The target was a DUF4258 domain-containing protein from Thermofilum adornatum.

Target sequence: MGYKIRLTKHAMERMALRAISLSELELALSGDPSYRDKTGAEIYVKKLKDYSLIVIVNKIDDILKVITVYKARKVDKLIRNKLRKGLWEKLK

Starting nanobody, numbered sequentially along the chain: QVQLQESGGGLVQAGGSLRLSCAVSGSTFILDSADWYRQAPGKQRELVASLSRSGSTKYADSVKGRFTITRDNAKNTVYLQMNSLKPEDTAVYYCHATLLRRPPNPELILYWGQGTQVTVSS

Predicted complex (target, then binder):
Amino acid sequence: MGYKIRLTKHAMERMALRAISLSELELALSGDPSYRDKTGAEIYVKKLKDYSLIVIVNKIDDILKVITVYKARKVDKLIRNKLRKGLWEKLK
Amino acid sequence: QVQLQESGGGLVQAGGSLRLSCAVSGSTFILDSADWYRQAPGKQRELVASLSRSGSTKYADSVKGRFTITRDNAKNTVYLQMNSLKPEDTAVYYCHATLLRRPPNPELILYWGQGTQVTVSS
Repeated sequence: MGYKIRLTKHAMERMALRAISLSELELALSGDPSYRDKTGAEIYVKKLKDYSLIVIVNKIDDILKVITVYKARKVDKLIRNKLRKGLWEKLK
Repeated sequence: QVQLQESGGGLVQAGGSLRLSCAVSGSTFILDSADWYRQAPGKQRELVASLSRSGSTKYADSVKGRFTITRDNAKNTVYLQMNSLKPEDTAVYYCHATLLRRPPNPELILYWGQGTQVTVSS
């Protein structure tokens, strides 16, 4: 399927600072989003060997605009806190 | 608005040739690098050819010497010339492009095409 992943200068700089590769980003975004935040942004979670990737995107049609991407070692705790505080809602 | 158009697929007899195109239009984005992948039914998607920004190329062993990836910067287009086609080349071919907007507001787009069918009959 044709799709686009769009990275602003800021997103690219954060990926470089956090040592996150384009391959890892594409891997995380190849699945379905798991959560949505209060602004409607979709949240992708990808468990990797030593950490999980959290990618937050605004989706318009077939464009995934990356808002931010970061690593999380204790991703289950992070998700539990976001859900408890009502900051994220789970998607099916 | 950025558009990527794949074309050039179709039905061809073994030994024939096709040229696939992956053209970018409608924006200030330029083609920075591109890859061609293919996926046959029931098989995993595989890299066929790569073209880096510097012009370096790489090919899968199965197509080396038969396929050539090239770029026309004036047309913002990448081509895959496929010669001496075999039935095992039958697949959906995907362009995977990295598009760049230059400073002062650089952006990157990773763009997967929708795919074009290539069918090689014996």

All structures and binding effects described here were computed, and none was measured.

## Trial 1

Two CDR3 residues were mutated: P to K at position 106 and Y to R at position 111. P106 had rested against target K9, sharing a backbone hydrogen bond with it, and Y111 had lain against target K4. The pair was predicted to destabilize the complex severely, and no reliable binding mode emerged. Both mutations put positive charge beside a target lysine, so repulsion was a plausible cause.

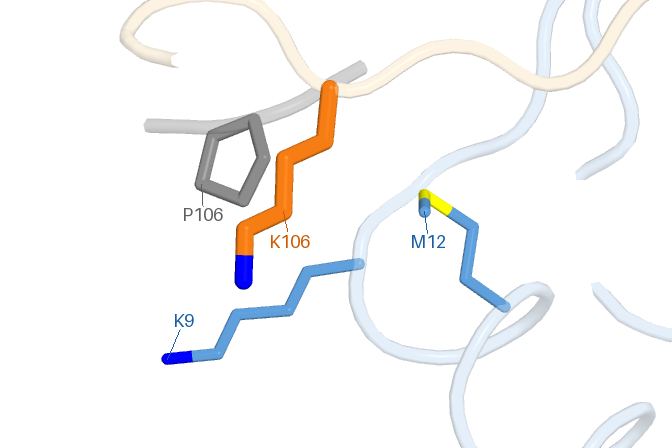
P to K at position 106 near target K9 and M12, with the old side chain gray, the new one orange and target residues blue. Each close-up shows one of several predicted models, with close polar atoms joined by dashes; a bond that most other predictions lack is treated as absent in the text.

## Trial 2

The starting design, still the parent, received E to R at position 107 and L to I at position 110. E107 had formed a salt bridge with target R6, while L110 had contacted target I5, L22 and E26. Predicted affinity fell. R107 now faced R6 with a like charge, although binder R101 no longer did. I110 kept its backbone hydrogen bond to I5 but lost its packing there. Replacing attraction with repulsion was the likelier cost.

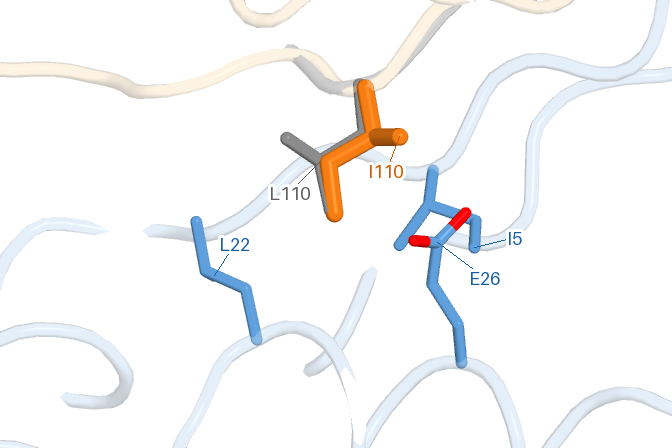
L to I at position 110, with target I5, L22 and E26.

## Trial 3

This trial combined F to D at position 29, R to Y at position 101 and I to M at position 109. F29, in CDR1, had only grazed target R6, R101 had sat near that same arginine, and I109 had packed against target K4 and R6. The combination was predicted to weaken binding greatly. The complex could not be modelled with confidence, so any benefit from removing the like charge at 101 stayed hidden.

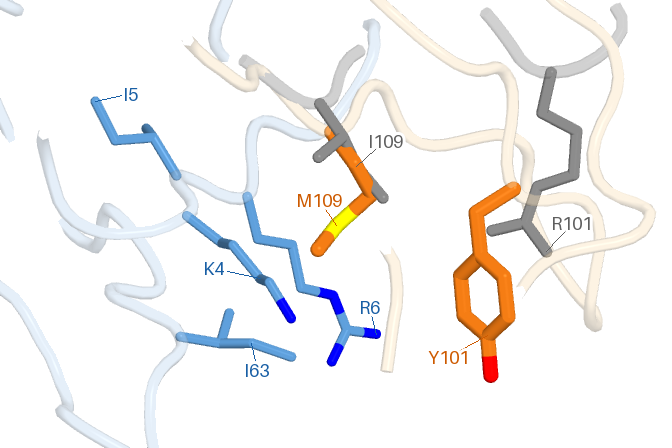
I to M at position 109 and R to Y at position 101, with target K4, I5, R6 and I63.

## Trial 4

The mutations were R to A at position 101, next to target R6, and L to T at position 108. L108 had made a backbone hydrogen bond with target L7 and nestled among L7, M12 and L22. Predicted affinity dropped sharply, with no dependable placement of the binder. Threonine, shorter and more polar than leucine, may have filled that hydrophobic patch poorly, though the alanine could also have contributed.

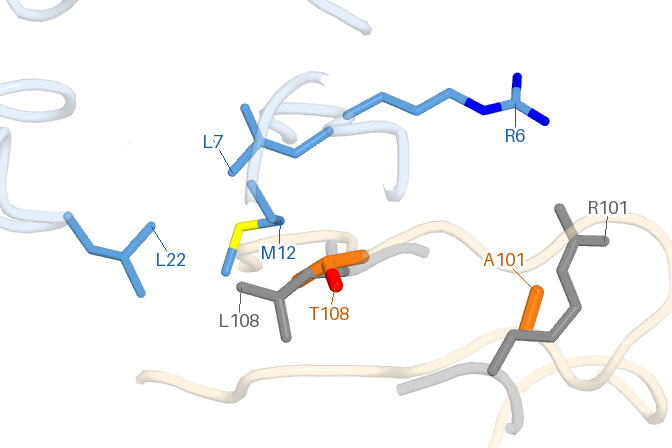
L to T at position 108 and R to A at position 101, with target R6, L7, M12 and L22.

## Trial 5

Three mutations were made: P to A at position 106, L to M at position 108 and L to I at position 110. The old residues had touched target K9, the L7/M12/L22 patch, and I5, L22 and E26, respectively. Predicted affinity was essentially unchanged, and the parent was retained.

All three backbone hydrogen bonds survived. M108 reached the same residues as leucine, as suits a flexible hydrophobic chain of similar size. A106 lost its packing on K9, and I110 packed only on E26. Tolerance of I110 here pointed to R107 as the main liability in trial 2.

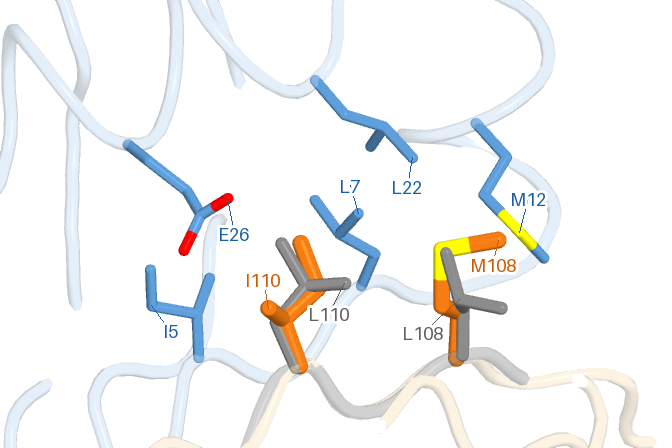
L to M at position 108 and L to I at position 110, with target I5, L7, M12, L22 and E26.

## Trial 6

E to H at position 107 was paired with I to Y at position 109. The glutamate had been the salt-bridge partner of target R6, and the isoleucine had lain against target K4 and R6. A large destabilization of the complex was predicted, and the binding geometry was uncertain. Histidine lacks the negative charge that complements R6, and tyrosine may have been too bulky for its site.

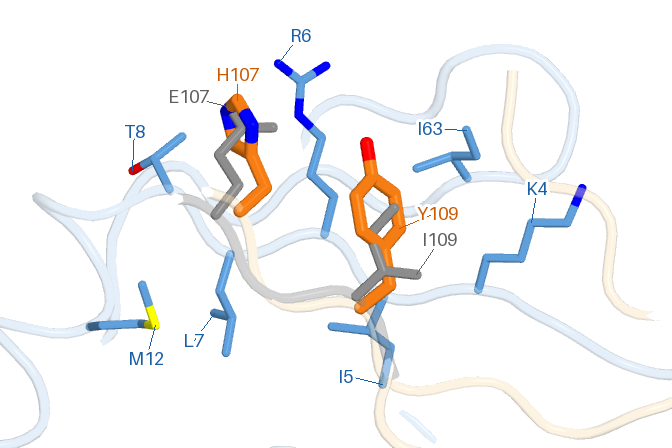
E to H at position 107 and I to Y at position 109, with target K4, I5, R6, L7, T8, M12 and I63.

## Trial 7

Aromatic residues were introduced by F to W at position 29, H to Y at position 96 and L to F at position 110. F29 had been marginally in contact with target R6, H96 had hydrogen-bonded to target E26, and L110 had packed on target I5, L22 and E26. Binding was predicted to weaken drastically, and no credible complex was obtained. Larger rings at 96 and 110 may have crowded E26 and disrupted its hydrogen bonding.

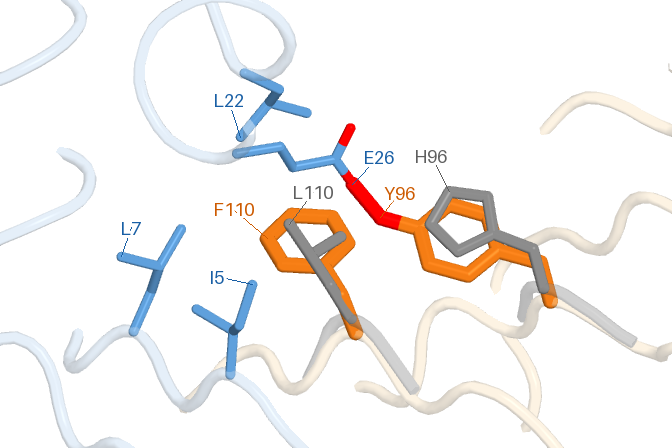
L to F at position 110 and H to Y at position 96, with target I5, L7, L22 and E26.

## Trial 8

The parent received P to W at position 106, beside target K9, and L to Y at position 108, in the patch formed by target L7, M12 and L22. These mutations were predicted to destabilize the complex. The model was too uncertain to assign contacts, but two large rings might have hindered the close approach that backbone hydrogen bonding requires.

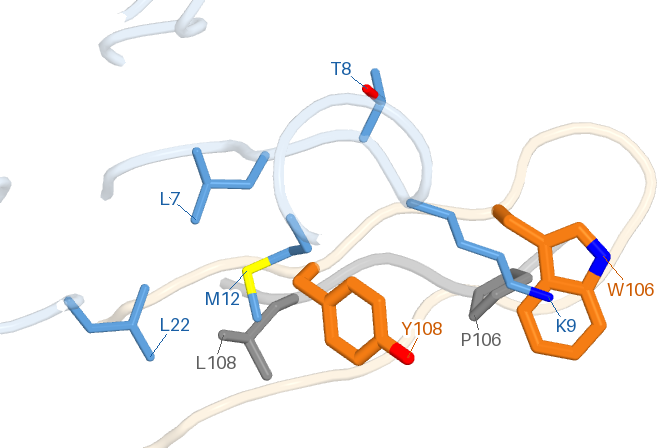
L to Y at position 108 and P to W at position 106, with target L7, T8, K9, M12 and L22.

## Trial 9

Two leucines that shared contact with target L22 were replaced: L to V at position 108 and L to F at position 110. The first had also touched target L7 and M12, the second I5 and E26. Predicted affinity fell steeply, and the binder found no well-defined position. Both replacements were hydrophobic, which suggested that side-chain shape also mattered at one or both sites.

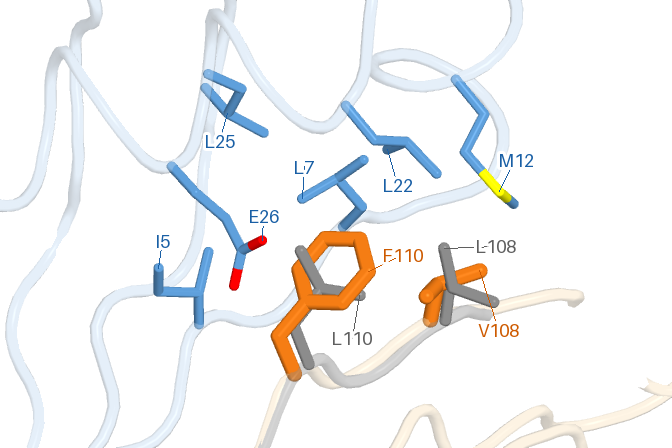
L to F at position 110 and L to V at position 108, with target I5, L7, M12, L22, L25 and E26.

## Trial 10

P to S at position 106 accompanied L to F at position 108. The proline had leaned on target K9 and the leucine on target L7, M12 and L22. Weaker binding was predicted, without a trustworthy structure. Since alanine had been tolerated at 106, the similarly small serine seemed a less likely cause than the rigid ring at 108.

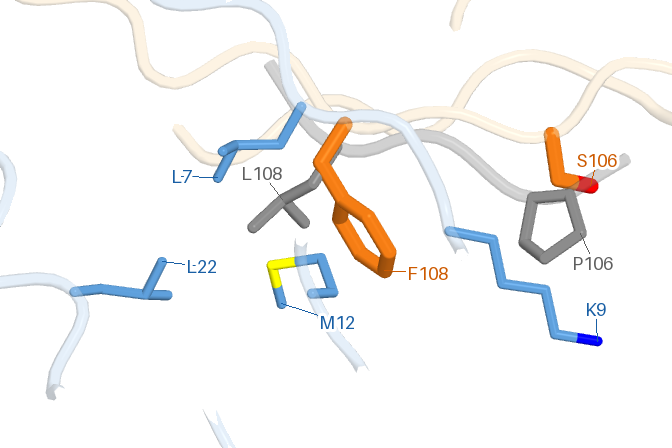
L to F at position 108 and P to S at position 106, with target L7, K9, M12 and L22.

## Trial 11

Adjacent residues were changed: L to Y at position 108 and I to S at position 109. L108 had faced the target's hydrophobic patch, and I109 its K4 and R6. Predicted affinity declined, and the interface was unresolved. Tyrosine again may have fitted poorly, while serine offered little surface to the long nonpolar stems of lysine and arginine.

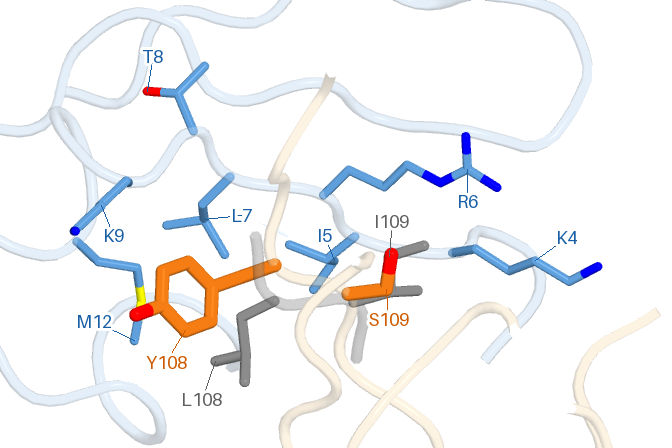
L to Y at position 108 and I to S at position 109, with target K4, I5, R6, L7, T8, K9 and M12.

## Trial 12

The mutations were R to F at position 101, I to F at position 109 and L to R at position 110. R101 had been near target R6, I109 against K4 and R6, and L110 against I5, L22 and E26. Together they were predicted to weaken binding, and no convincing arrangement was found. Although arginine could in principle pair with E26, placing its charge against I5 and L22 may have been costly.

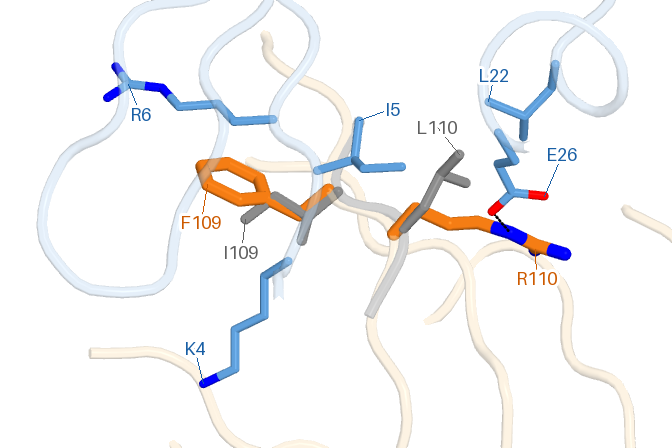
L to R at position 110 and I to F at position 109, with target K4, I5, R6, L22 and E26.

## Trial 13

This trial combined F to W at position 29, P to L at position 106 and I to L at position 109. F29 had brushed target R6, P106 had contacted K9, and I109 had contacted K4 and R6. The set was predicted to stabilize the complex and became the new parent.

L106 kept the backbone hydrogen bond with K9 and packed on target M12, plausibly extending the hydrophobic contact. L109 retained its partners, and W29 made no persistent contact. Binder V2 and E107 gained packing on target K4 and T8, respectively, while binder W112 lost its packing on target Y3. No single mutation could be credited.

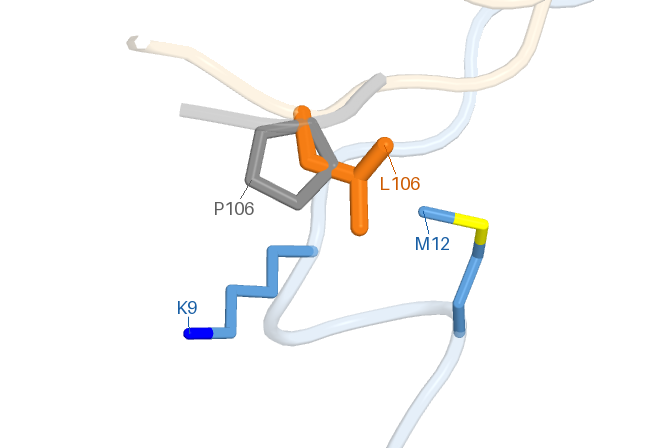
P to L at position 106, with target K9 and M12.

## Trial 14

The new parent received L to S at position 108 and Y to F at position 111. L108 had occupied the patch of target L7, M12 and L22, and Y111 had rested on target K4. Predicted affinity fell by a wide margin, leaving no reliable model of the complex. A small polar serine in the hydrophobic patch was probably more disruptive than the loss of the tyrosine hydroxyl.

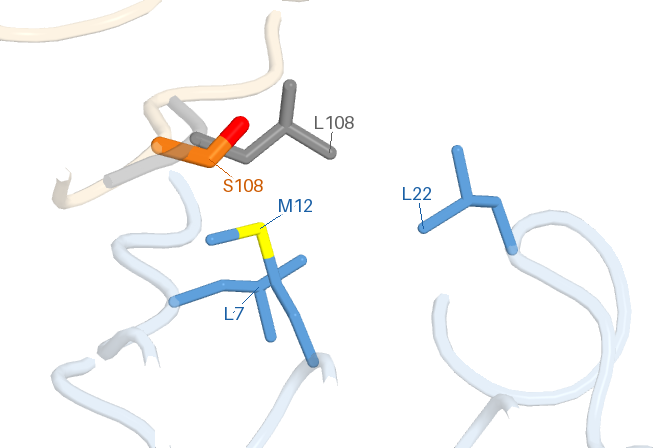
L to S at position 108, with target L7, M12 and L22.

## Trial 15

Two CDR3 residues without lasting target contacts were mutated: P to Y at position 103 and N to D at position 105. The pair was predicted to strengthen binding and was carried forward. Neither new residue engaged the target consistently, and binder L108 lost its packing on target L7, so the contacts did not explain the gain. An effect on loop shape or overall charge was possible.

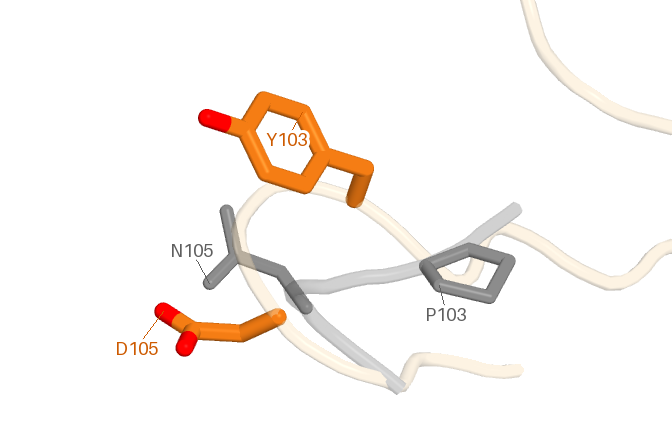
P to Y at position 103 and N to D at position 105, with no target residue close enough to be drawn.

## Trial 16

L to P at position 106 and L to I at position 109 restored two starting residues. L106 had packed on target M12, and L109 on target K4 and R6. Predicted affinity fell relative to the parent. P106 packed on K9 instead of M12, and I109 kept the same partners. Binder V2 lost contact with K4, while L110 gained contact with target L22. Because W29 remained, the result suggested that one or both leucines had contributed in trial 13.

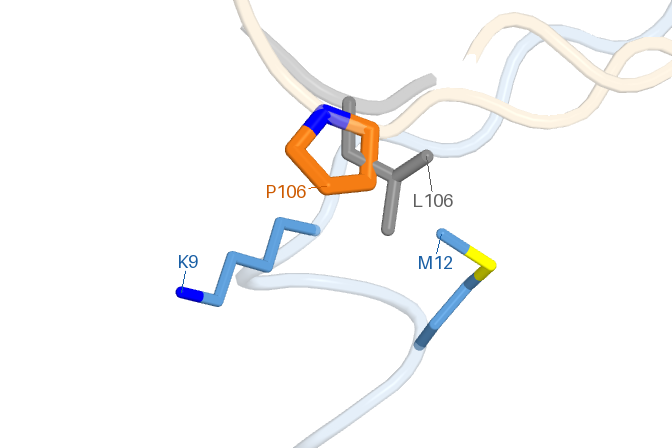
L to P at position 106, with target K9 and M12.

## Trial 17

The mutations were L to V at position 108 and L to V at position 110. In this parent, L108 had packed on target M12, and L110 on target I5 and E26. The change was predicted to destabilize the complex strongly. Both backbone hydrogen bonds persisted and V108 still touched M12, but V110 exchanged its packing on I5 and E26 for L22. The shorter valines probably filled the hydrophobic surface less completely.

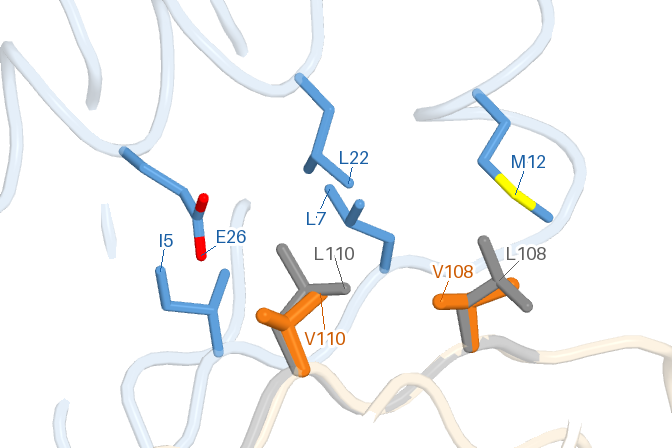
L to V at positions 108 and 110, with target I5, L7, M12, L22 and E26.

## Trial 18

T to K at position 98 was combined with Y to D at position 111. T98 had lacked a stable target contact, and Y111 had lain against target K4. Predicted affinity rose, and both mutations were kept.

D111 still packed on K4 and added a salt bridge to it, while K98 packed on target L22. Binder V2 gained a backbone hydrogen bond to K4, and L108 regained contact with target L7 and L22. Charge complementarity at 111 was consistent with the poor result for arginine in trial 1, although its effect was not separated from that of K98.

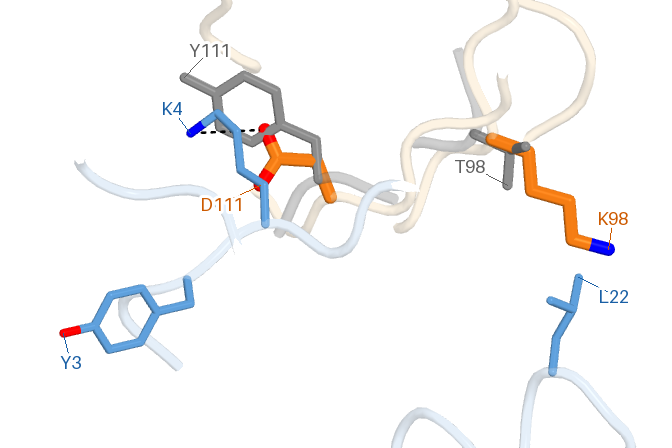
Y to D at position 111 and T to K at position 98, with target Y3, K4 and L22.

## Final design and target preferences

The best design came from trial 18 and carried the mutations of trials 13, 15 and 18. Its predicted affinity was far above that of the starting nanobody, and its interface was modelled with confidence.

Final sequence: QVQLQESGGGLVQAGGSLRLSCAVSGSTWILDSADWYRQAPGKQRELVASLSRSGSTKYADSVKGRFTITRDNAKNTVYLQMNSLKPEDTAVYYCHAKLLRRYPDLELLLDWGQGTQVTVSS

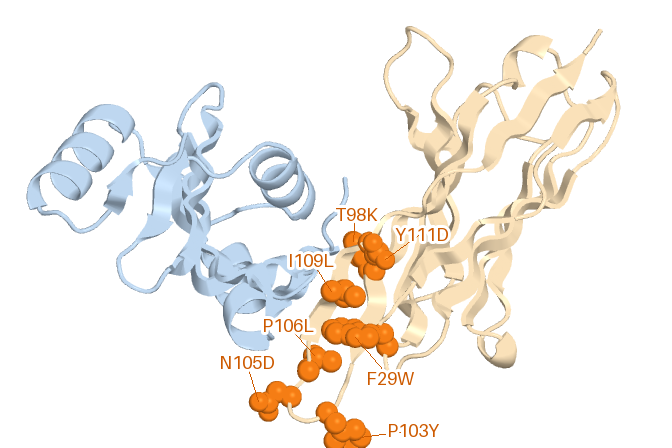
The whole final complex, with the target pale blue, the binder pale orange and side chains that differ from the start as orange spheres.

The predictions favored a CDR3 running along the target's strand, with backbone hydrogen bonds from binder positions 106, 108 and 110 to target K9, L7 and I5. Leucines at 108 and 110 covered target I5, L7, M12 and L22, and methionine and isoleucine, respectively, were tolerated there. Leucine was also favored at 106 and 109, where the two were tested together.

On the strand's basic face, the predictions favored acidic residues at 107 and 111, paired with target R6 and K4. Binder H96 and W112 hydrogen-bonded to target E26, K98 rested on L22, and V2 contacted K4. R101 stayed near R6 despite their like charges, and no variant replacing it improved on its parent.

Most mutations were tested in combination, so individual preferences remained inferences. With that limit, the predictions argued against aromatic, short or polar side chains at 108 and 110, rings at 109, and positive charge at 106, 107 or 111.